Minibinder designs against a family 2 glycosyl transferase

The target is a family 2 glycosyl transferase from Paracoccaceae: MDVDVCLTTISGRIGQVHLVIGSILAQNPPPARVFLYLSHAPWLLDRGVRDMPEALRDLAAADGRLHIGFVENTGPYRKILPWLAEHGQSGRMVVTADDDTVYPQGWLEGLLAAWKPGLAVAHSAHPVVVRNGRVAPYRQWLKASFVSPALLALPIGKDGVLYRAADFPPEVLEVAEALRIAPTGDDLWLRWHLARVGITVAVSGQAKLRDAGQSDSLWQSYNRGGGNDAMVAALETWSSGRFGFTMAALGAGPDQA

The starting minibinder is: MRVYTPEEYREIIEELRRVAATGDVEEFKRWLAEKLDEVGFDALIELIEKYVGDSYAMFVHGVNFLAKKATPEEYRKLEAAFPDLY

Folding the sequences together gives this model.
Amino acid sequence: MDVDVCLTTISGRIGQVHLVIGSILAQNPPPARVFLYLSHAPWLLDRGVRDMPEALRDLAAADGRLHIGFVENTGPYRKILPWLAEHGQSGRMVVTADDDTVYPQGWLEGLLAAWKPGLAVAHSAHPVVVRNGRVAPYRQWLKASFVSPALLALPIGKDGVLYRAADFPPEVLEVAEALRIAPTGDDLWLRWHLARVGITVAVSGQAKLRDAGQSDSLWQSYNRGGGNDAMVAALETWSSGRFGFTMAALGAGPDQA
Amino acid sequence: MRVYTPEEYREIIEELRRVAATGDVEEFKRWLAEKLDEVGFDALIELIEKYVGDSYAMFVHGVNFLAKKATPEEYRKLEAAFPDLY
């Protein structure tokens, strides 16, 4: 199964991204291609990438599977929307990766081995908790469990998520709406669209790969949690109006009373 | 240098809330551009941080607007106000 890997980075992290990309290129089975999407323009407090470091340029020169492109700055959506714009409606497979994880051997294999038609596959996911006909606060998802596979699950992008390009409805590419509704919530935007068309999330059961570092910034502690809840509320309202779809309705079964 | 009465300051906050509540990103940017000239960069940081209210998306667009127009010194003020926002 041929699979591409997509990621993005920012000016403050680009100096070490060659280590992450090297770990992806070294996977067995190997990726067919690796796409690194960058932007020259600022996004929030990232000033944009001016030039590529020598280590990254050398890696691209040494391995023809690595494709580096400068795209319009859409924040976290740089990670995958350019790839989907080119390869949507196709049978191509893609794994999203983060820019700060050195992936172990078996990482890509584990995602591929768990994939079946109708699934998005992640190494880890949180449930999307629905209570009393509403999506519960994001913090409750972090403390809950679910039975894989599920529609009411949010894959954790840091640990990699495997998608089939053809599974995305074309509306996922409406980037102006994505930025208006969920400007920092690419994972939420992707999940709402895929849940709407019946794609479930399966968890491979691999060990967690992320470091759960904690900042003592009051803004980060307060606004990150509130930001997700605000974007979820906006997505519920928008998807109800646009498609007659909500995550809350998926959770409103007989056993939810 | 502008000096605002308590009533003028309250009116600016009400305008911000009204414009942010529309969900119209282009109208919000136009309003921000006018207010940047009137109240200055430091005041807009405070207004966006404290008074955009329950519109997280407009908060993100407001920070984006300021970051694109910031001088190097003003950018450091944004970093101080919103650490690790990227």
């Amino acid at each position: 199964m041929d699979v591409d890997v997509c990621l993005t980075t920012i000016s403050g992290r680009i100096g070490q991204v060659h280590l992450v990309i090297g770990s992806i290129l070294a996977q067995n089975p190997p990726p067919a291609r690796v796409f690194l999407y960058l932007s020259h323009a600022p996004w929030l407090l990232d000033r944009g990438v001016r030039d590529m470091p020598e280590a990254l340029r050398d890696l691209a020169a040494a391995d023809g599977r690595l494709h580096i492109g400068f795209v319009e700055n859409t924040g976290p959506y740089r990670k995958i929307l350019p790839w989907l714009a080119e390869h949507g409606q196709s049978g191509r497979m893609v794994v999203t990766a983060d820019d700060d994880t050195v992936y172990p051997q078996g990482w890509l294999e584990g995602l591929l081995a768990a994939w079946k038609p109708g699934l998005a596959v992640a190494h880890s996911a949180h449930p999307v908790v629905v209570r009393n006909g509403r999506v519960a606060p994001y913090r409750q998802w972090l403390k809950a469990s679910f039975v894989s596979p599920a529609l009411l699950a949010l894959p954790i992008g840091k640990d990699g998520v495997l998608y089939r390009a053809a599974d995305f409805p074309p509306e996922v590419l409406e980037v102006a709406e994505a930025l208006r509704i969920a400007p920092t919530g690419d994972d939420l935007w992707l999940r709402w669209h895929l849940a709407r068309v019946g794609i479930t999330v399966a968890v491979s059961g691999q060990a967690k790969l992320r470091d759960a570092g904690q900042s003592d910034s009051l803004w980060q502690s307060y606004n990150r949690g509130g930001g997700n809840d605000a974007m979820v509320a906006a997505l519920e309202t928008w998807s109800s109006g646009r498609f007659g779809f909500t995550m809350a309705a998926l959770g409103a079964g007989p056993d939810q009373a | 240098m502008r000096v605002y009465t308590p009533e003028e300051y309250r009116e600016i906050i009400e305008e911000l809330r009204r414009v942010a509540a529309t969900g119209d990103v282009e109208e919000f940017k136009r309003w921000l551009a006018e207010k940047l000239d009137e109240v200055g960069f430091d005041a807009l940081i405070e207004l966006i941080e404290k008074y955009v209210g329950d519109s997280y998306a407009m908060f993100v667009h407001g920070v984006n607007f300021l970051a694109k127009k910031a001088t190097p010194e003003e950018y450091r003020k944004l970093e101080a106000a919103f650490p690790d926002l990227y």

All structures and outcomes here come from computational prediction, and none is measured in an assay.

Trial 1 makes the replacements V60S and D84E in the starting design. Binder V60 rests against target L44, P183 and T184, while D84 has no consistent contact. The variant comes out far behind in the prediction, with no reliable binding arrangement. A small polar serine probably covers this largely nonpolar patch poorly, though D84E may contribute.

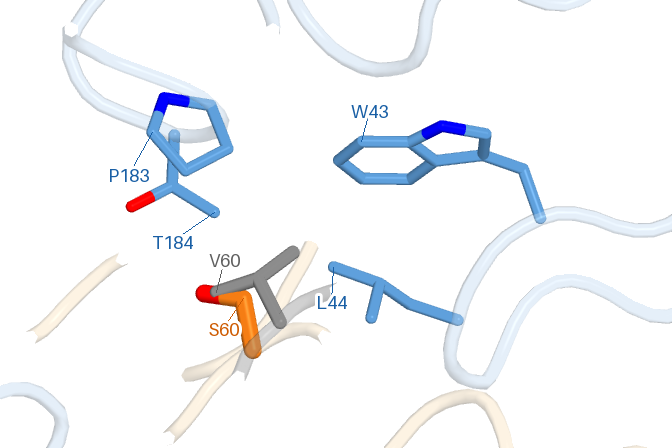
V60S near target W43, L44, P183 and T184, with the old side chain gray, the new one orange and target residues blue. Throughout, dashed lines are the polar contacts of just the one model drawn; a bond that most other predictions lack is treated as absent in the text.

Trial 2 tests E79R, at a binder position that only grazes target L45. The prediction is essentially unchanged, and the starting design remains the current lead. Arginine also just brushes L45, suggesting that charge matters little here.

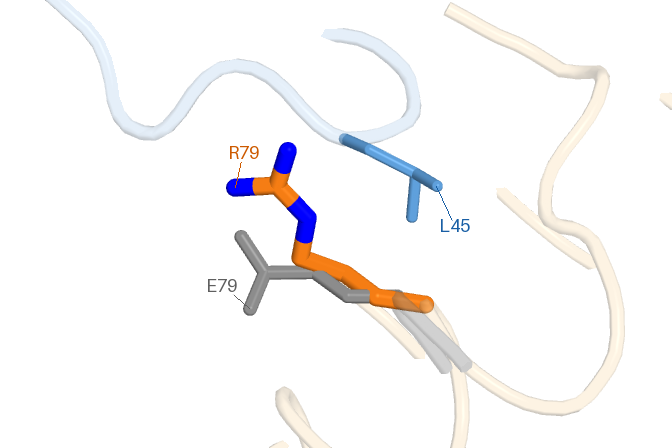
E79R beside target L45.

Trial 3 pairs Y56R with D84K. Binder Y56 hydrogen-bonds to target T184 and lies against G227, A230 and M231; D84 has no regular partner. The pair underperforms badly in silico and yields no dependable complex. Arginine's charge may suit the mostly nonpolar site poorly, but the two effects cannot be separated.

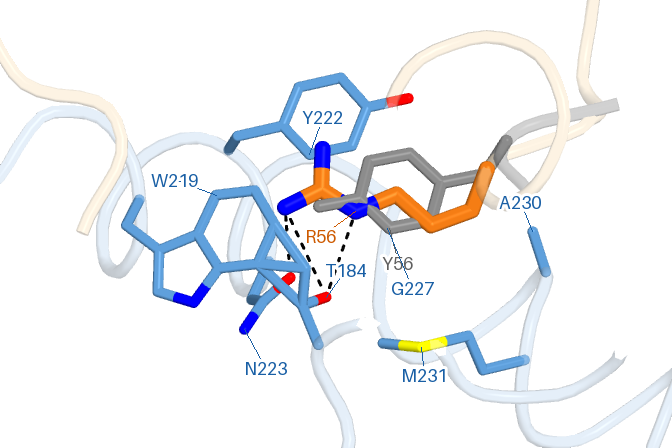
Y56R with target T184, Y222, G227, A230 and M231.

Trial 4 combines Y56M, at that same site, with L85A. Binder L85 touches target L44, L45 and W219 and forms a backbone hydrogen bond with L45. This design comes out ahead in the prediction and becomes the current lead. M56 gives up the T184 hydrogen bond but nestles against target P183, T184, Y222, G227 and M231, while A85 keeps the backbone bond. Binder F59 now meets target Y222, and binder D84 hydrogen-bonds to target S221. Slimmer side chains may let the binder settle differently, though neither replacement can take sole credit.

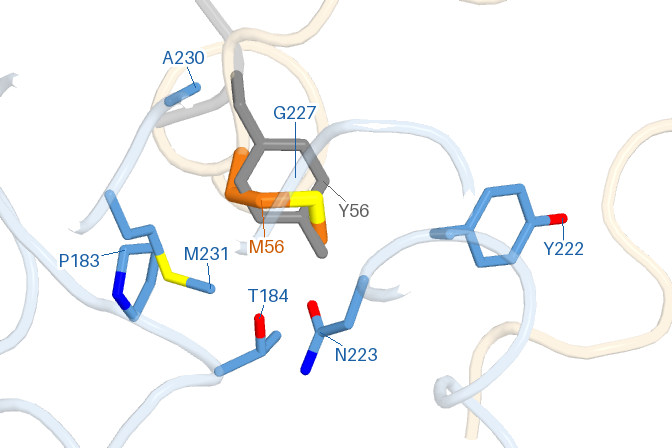
Y56M with target P183, T184, Y222, G227 and M231.

Trial 5 introduces D54V and N64V. Binder D54 sits against target G226, and binder N64 touches target L44 and hydrogen-bonds to its backbone. The result is expected to be a much weaker binder, with no convincing placement on the target. Valine cannot make asparagine's side-chain hydrogen bond, which is one possible cause.

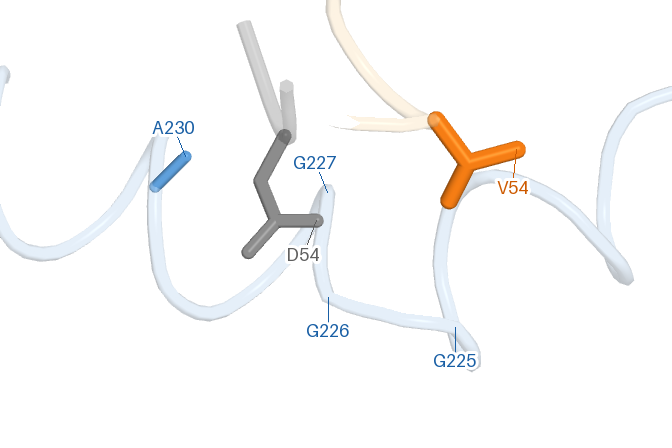
D54V, overlaid on the earlier design's pose, near target G225, G226, G227 and A230.

Trial 6 changes that same asparagine alone, with N64W. The variant underperforms the current lead in silico. Tryptophan lies against target W43 and L44, but the hydrogen bond is gone. Added nonpolar contact apparently does not repay the loss of a well-placed polar link.

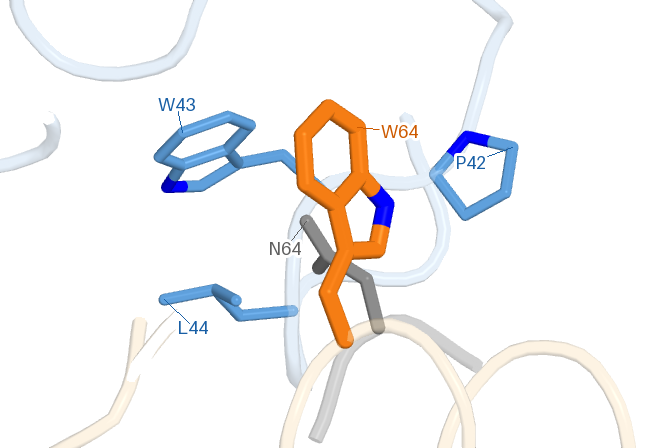
N64W with target P42, W43 and L44.

Trial 7 makes M58L, at a binder helix position with no sustained target contact. It outperforms the current lead in silico and takes its place. Leucine makes no steady contact either, and the bond from binder D84 to target S221 disappears, so the contacts do not explain the gain.

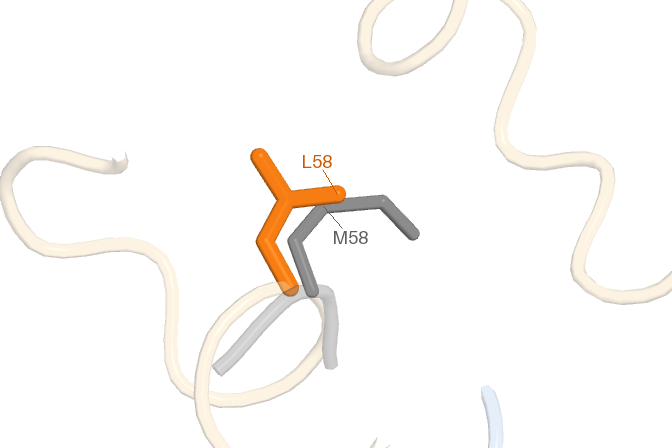
M58L, with no target residue close enough to draw.

Trial 8 combines A67W and A85M. Binder A67 skims target L44 and L45, while A85 fits against both and keeps its backbone bond to L45. The prediction puts this variant far behind, without a credible complex. Either larger side chain could crowd the target's leucine loop.

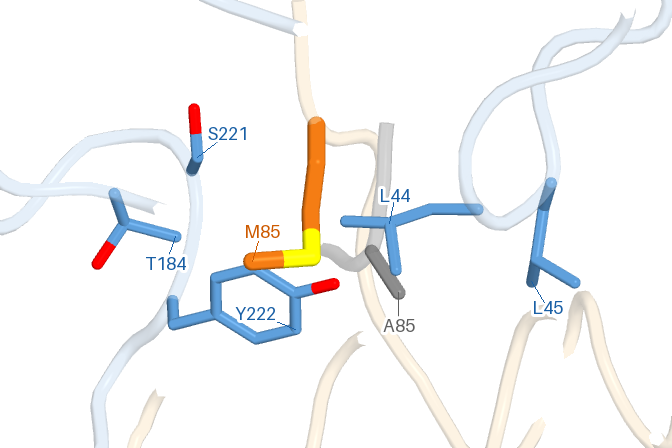
A85M, overlaid on the earlier design's pose, with target L44, L45, S221 and Y222.

Trial 9 applies A85L alone, restoring the original residue beside target L44 and L45. A much weaker binder is expected, and no reliable arrangement emerges. Since the starting design accommodates leucine, the preference for alanine seems to depend on context, perhaps on how the binder sits with M56 and L58.

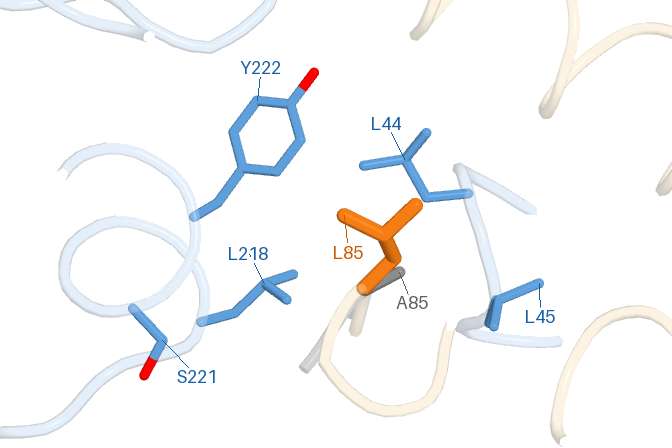
A85L with target L44, L45, L218, S221 and Y222.

Trial 10 joins V52D, at a binder loop position with no lasting contact, to A85S, again beside target L44 and L45. In silico it underperforms severely, with no trustworthy placement. Serine is small, so crowding is a less likely cause; its polarity may suit the leucines poorly, or the aspartate may disturb the binder's own loop.

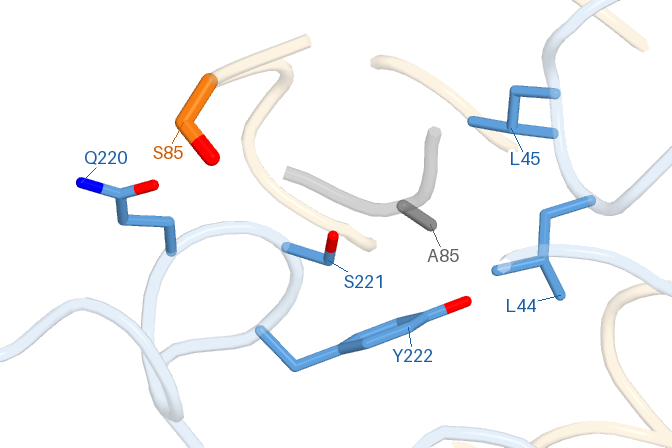
A85S, overlaid on the earlier design's pose, with target L44, L45, S221 and Y222.

Trial 11 pairs G23W with Y75E. Binder G23 hardly reaches target R180, while binder Y75 touches target L45 and R47 and hydrogen-bonds to the L45 backbone. The design comes out far ahead in the prediction and becomes the current lead. W23 spreads over target A234, T237 and W238, and its backbone hydrogen-bonds to R180. E75 forms a salt bridge with R47, and binder D84 regains its bond to S221. Both the newly covered surface and the charge pairing plausibly help, in unknown proportion.

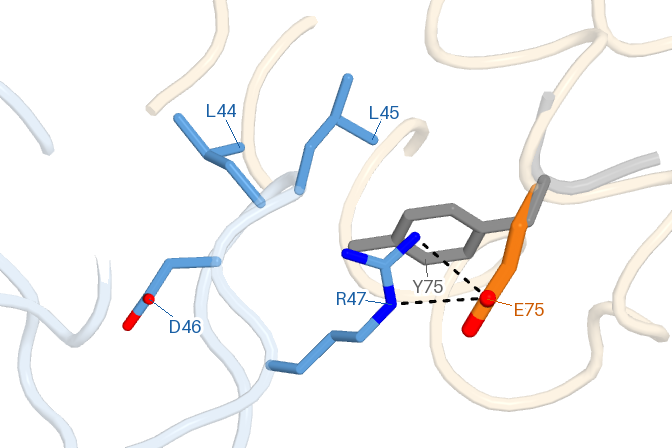
Y75E with target L44, L45, D46 and R47.

Trial 12 makes S55N and F59M. Binder S55 lightly brushes target A230, and F59 leans on target Y222. The pair is expected to bind much more weakly than the current lead. N55 finds no steady partner, while M59 still touches Y222. Elsewhere, binder W23 loses target R180 and T237, and binder H61 loses its hydrogen bond to the target L179 backbone, suggesting a shift across the interface.

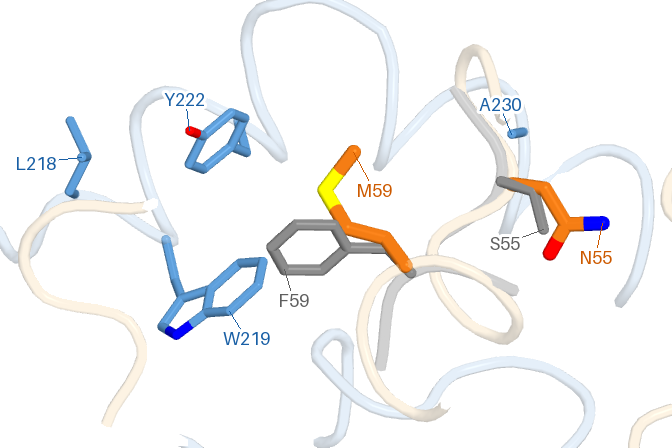
F59M and S55N with target L218, W219, Y222 and A230.

Trial 13 introduces E75G and L78P. Binder E75 holds the salt bridge to target R47, and L78 rests on target L45. The variant falls far behind in the prediction, with no dependable complex. Beyond removing those side chains, glycine and proline both tend to destabilize helices, so this binder helix may lose its shape.

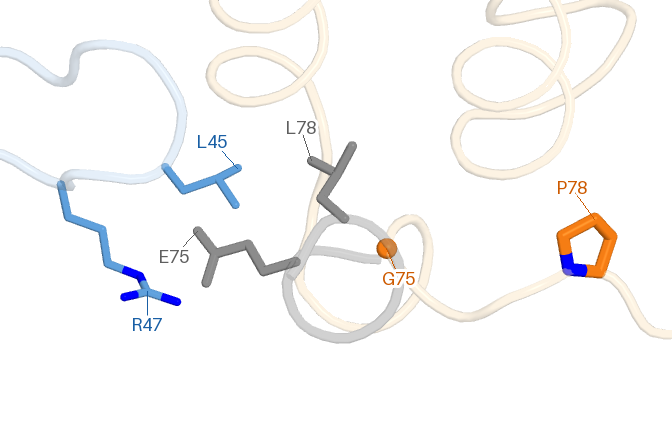
L78P and E75G, overlaid on the earlier design's pose, with target L45 and R47.

Trial 14 tests Y86E at the binder's last residue, which lies against target L45 and D46. It underperforms by a wide margin in silico. Glutamate instead touches target I10 and forms a salt bridge with R13, while the binder's W23 loses T237 and its D84 loses the S221 bond. The new charge pair apparently cannot make up for the ring's packing.

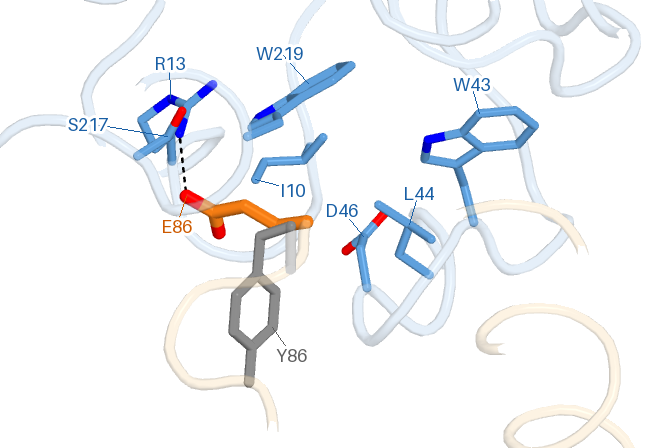
Y86E with target I10, R13, W43, L44 and D46.

Trial 15 combines F59W and E75K, at the binder positions contacting target Y222 and R47 respectively. This is expected to be a far weaker binder. W59 still meets Y222, but K75 merely grazes target L45, and the bond from binder D84 to S221 is lost. Trading a salt bridge for a like charge near R47 is a likely cost, although tryptophan's bulk may also matter.

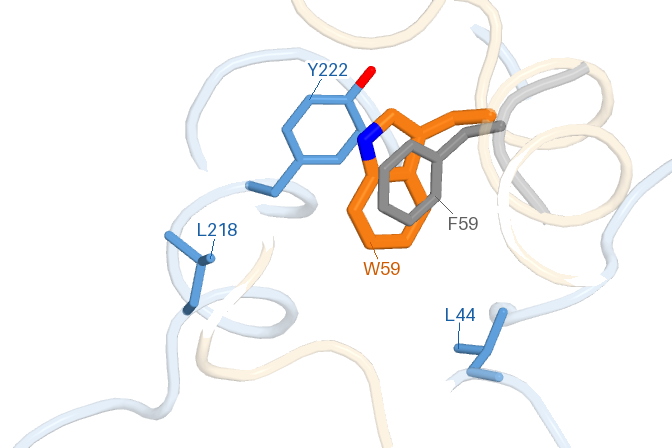
F59W with target L44, L218 and Y222.

Trial 16 makes D84F, where the binder's aspartate touches target S221 and Y222 and hydrogen-bonds to S221. The prediction places it far behind the current lead. Phenylalanine keeps only Y222, while binder W23 loses target R180 and T237, and binder D54 leaves target G226. The S221 bond is dispensable in trial 7, so a bulky ring displacing the binder may matter more than its loss.

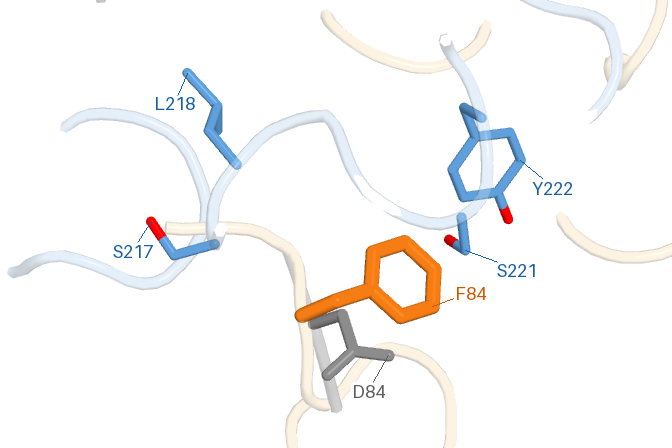
D84F with target S217, L218, S221 and Y222.

The best design is that of trial 11, carrying G23W, Y56M, M58L, Y75E and L85A. It has a confidently modelled interface and is expected to be a much stronger binder than the start. Its sequence is: MRVYTPEEYREIIEELRRVAATWDVEEFKRWLAEKLDEVGFDALIELIEKYVGDSMALFVHGVNFLAKKATPEEERKLEAAFPDAY

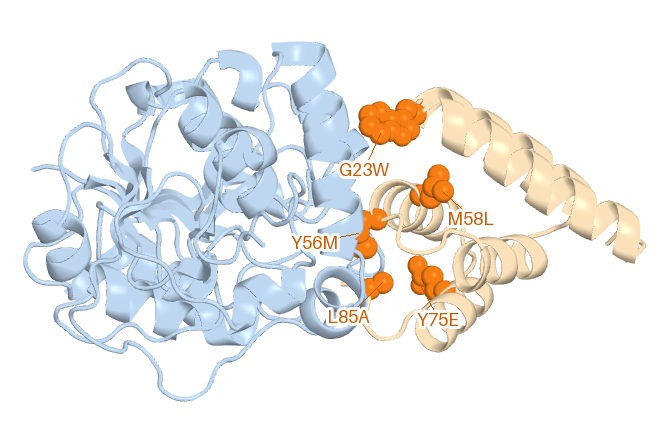
The final complex, with the target pale blue, the binder pale orange and side chains that differ from the start as orange spheres.

Against this target, the predictions favor a largely nonpolar binder helix face: M56 by target P183, Y222 and M231, F59 on Y222, and V60 by W43, L44 and P183. They also favor a large aromatic at binder position 23 over target A234 to W238, together with an acid at 75 facing target R47. Support for these choices comes from paired replacements. Single replacements more directly support binder N64 for bonding to the target L44 backbone, alanine at 85 against L44 and L45, tyrosine at 86 on L45 and D46, aspartate at 84 by S221, and leucine at 58 away from the contact surface.

The predictions disfavor extra bulk at binder positions 64, 84 and 85, and an acid at 86. More tentatively, they argue against positive charge at 56 or 75, a small polar residue at 60, and helix breakers at 75 and 78.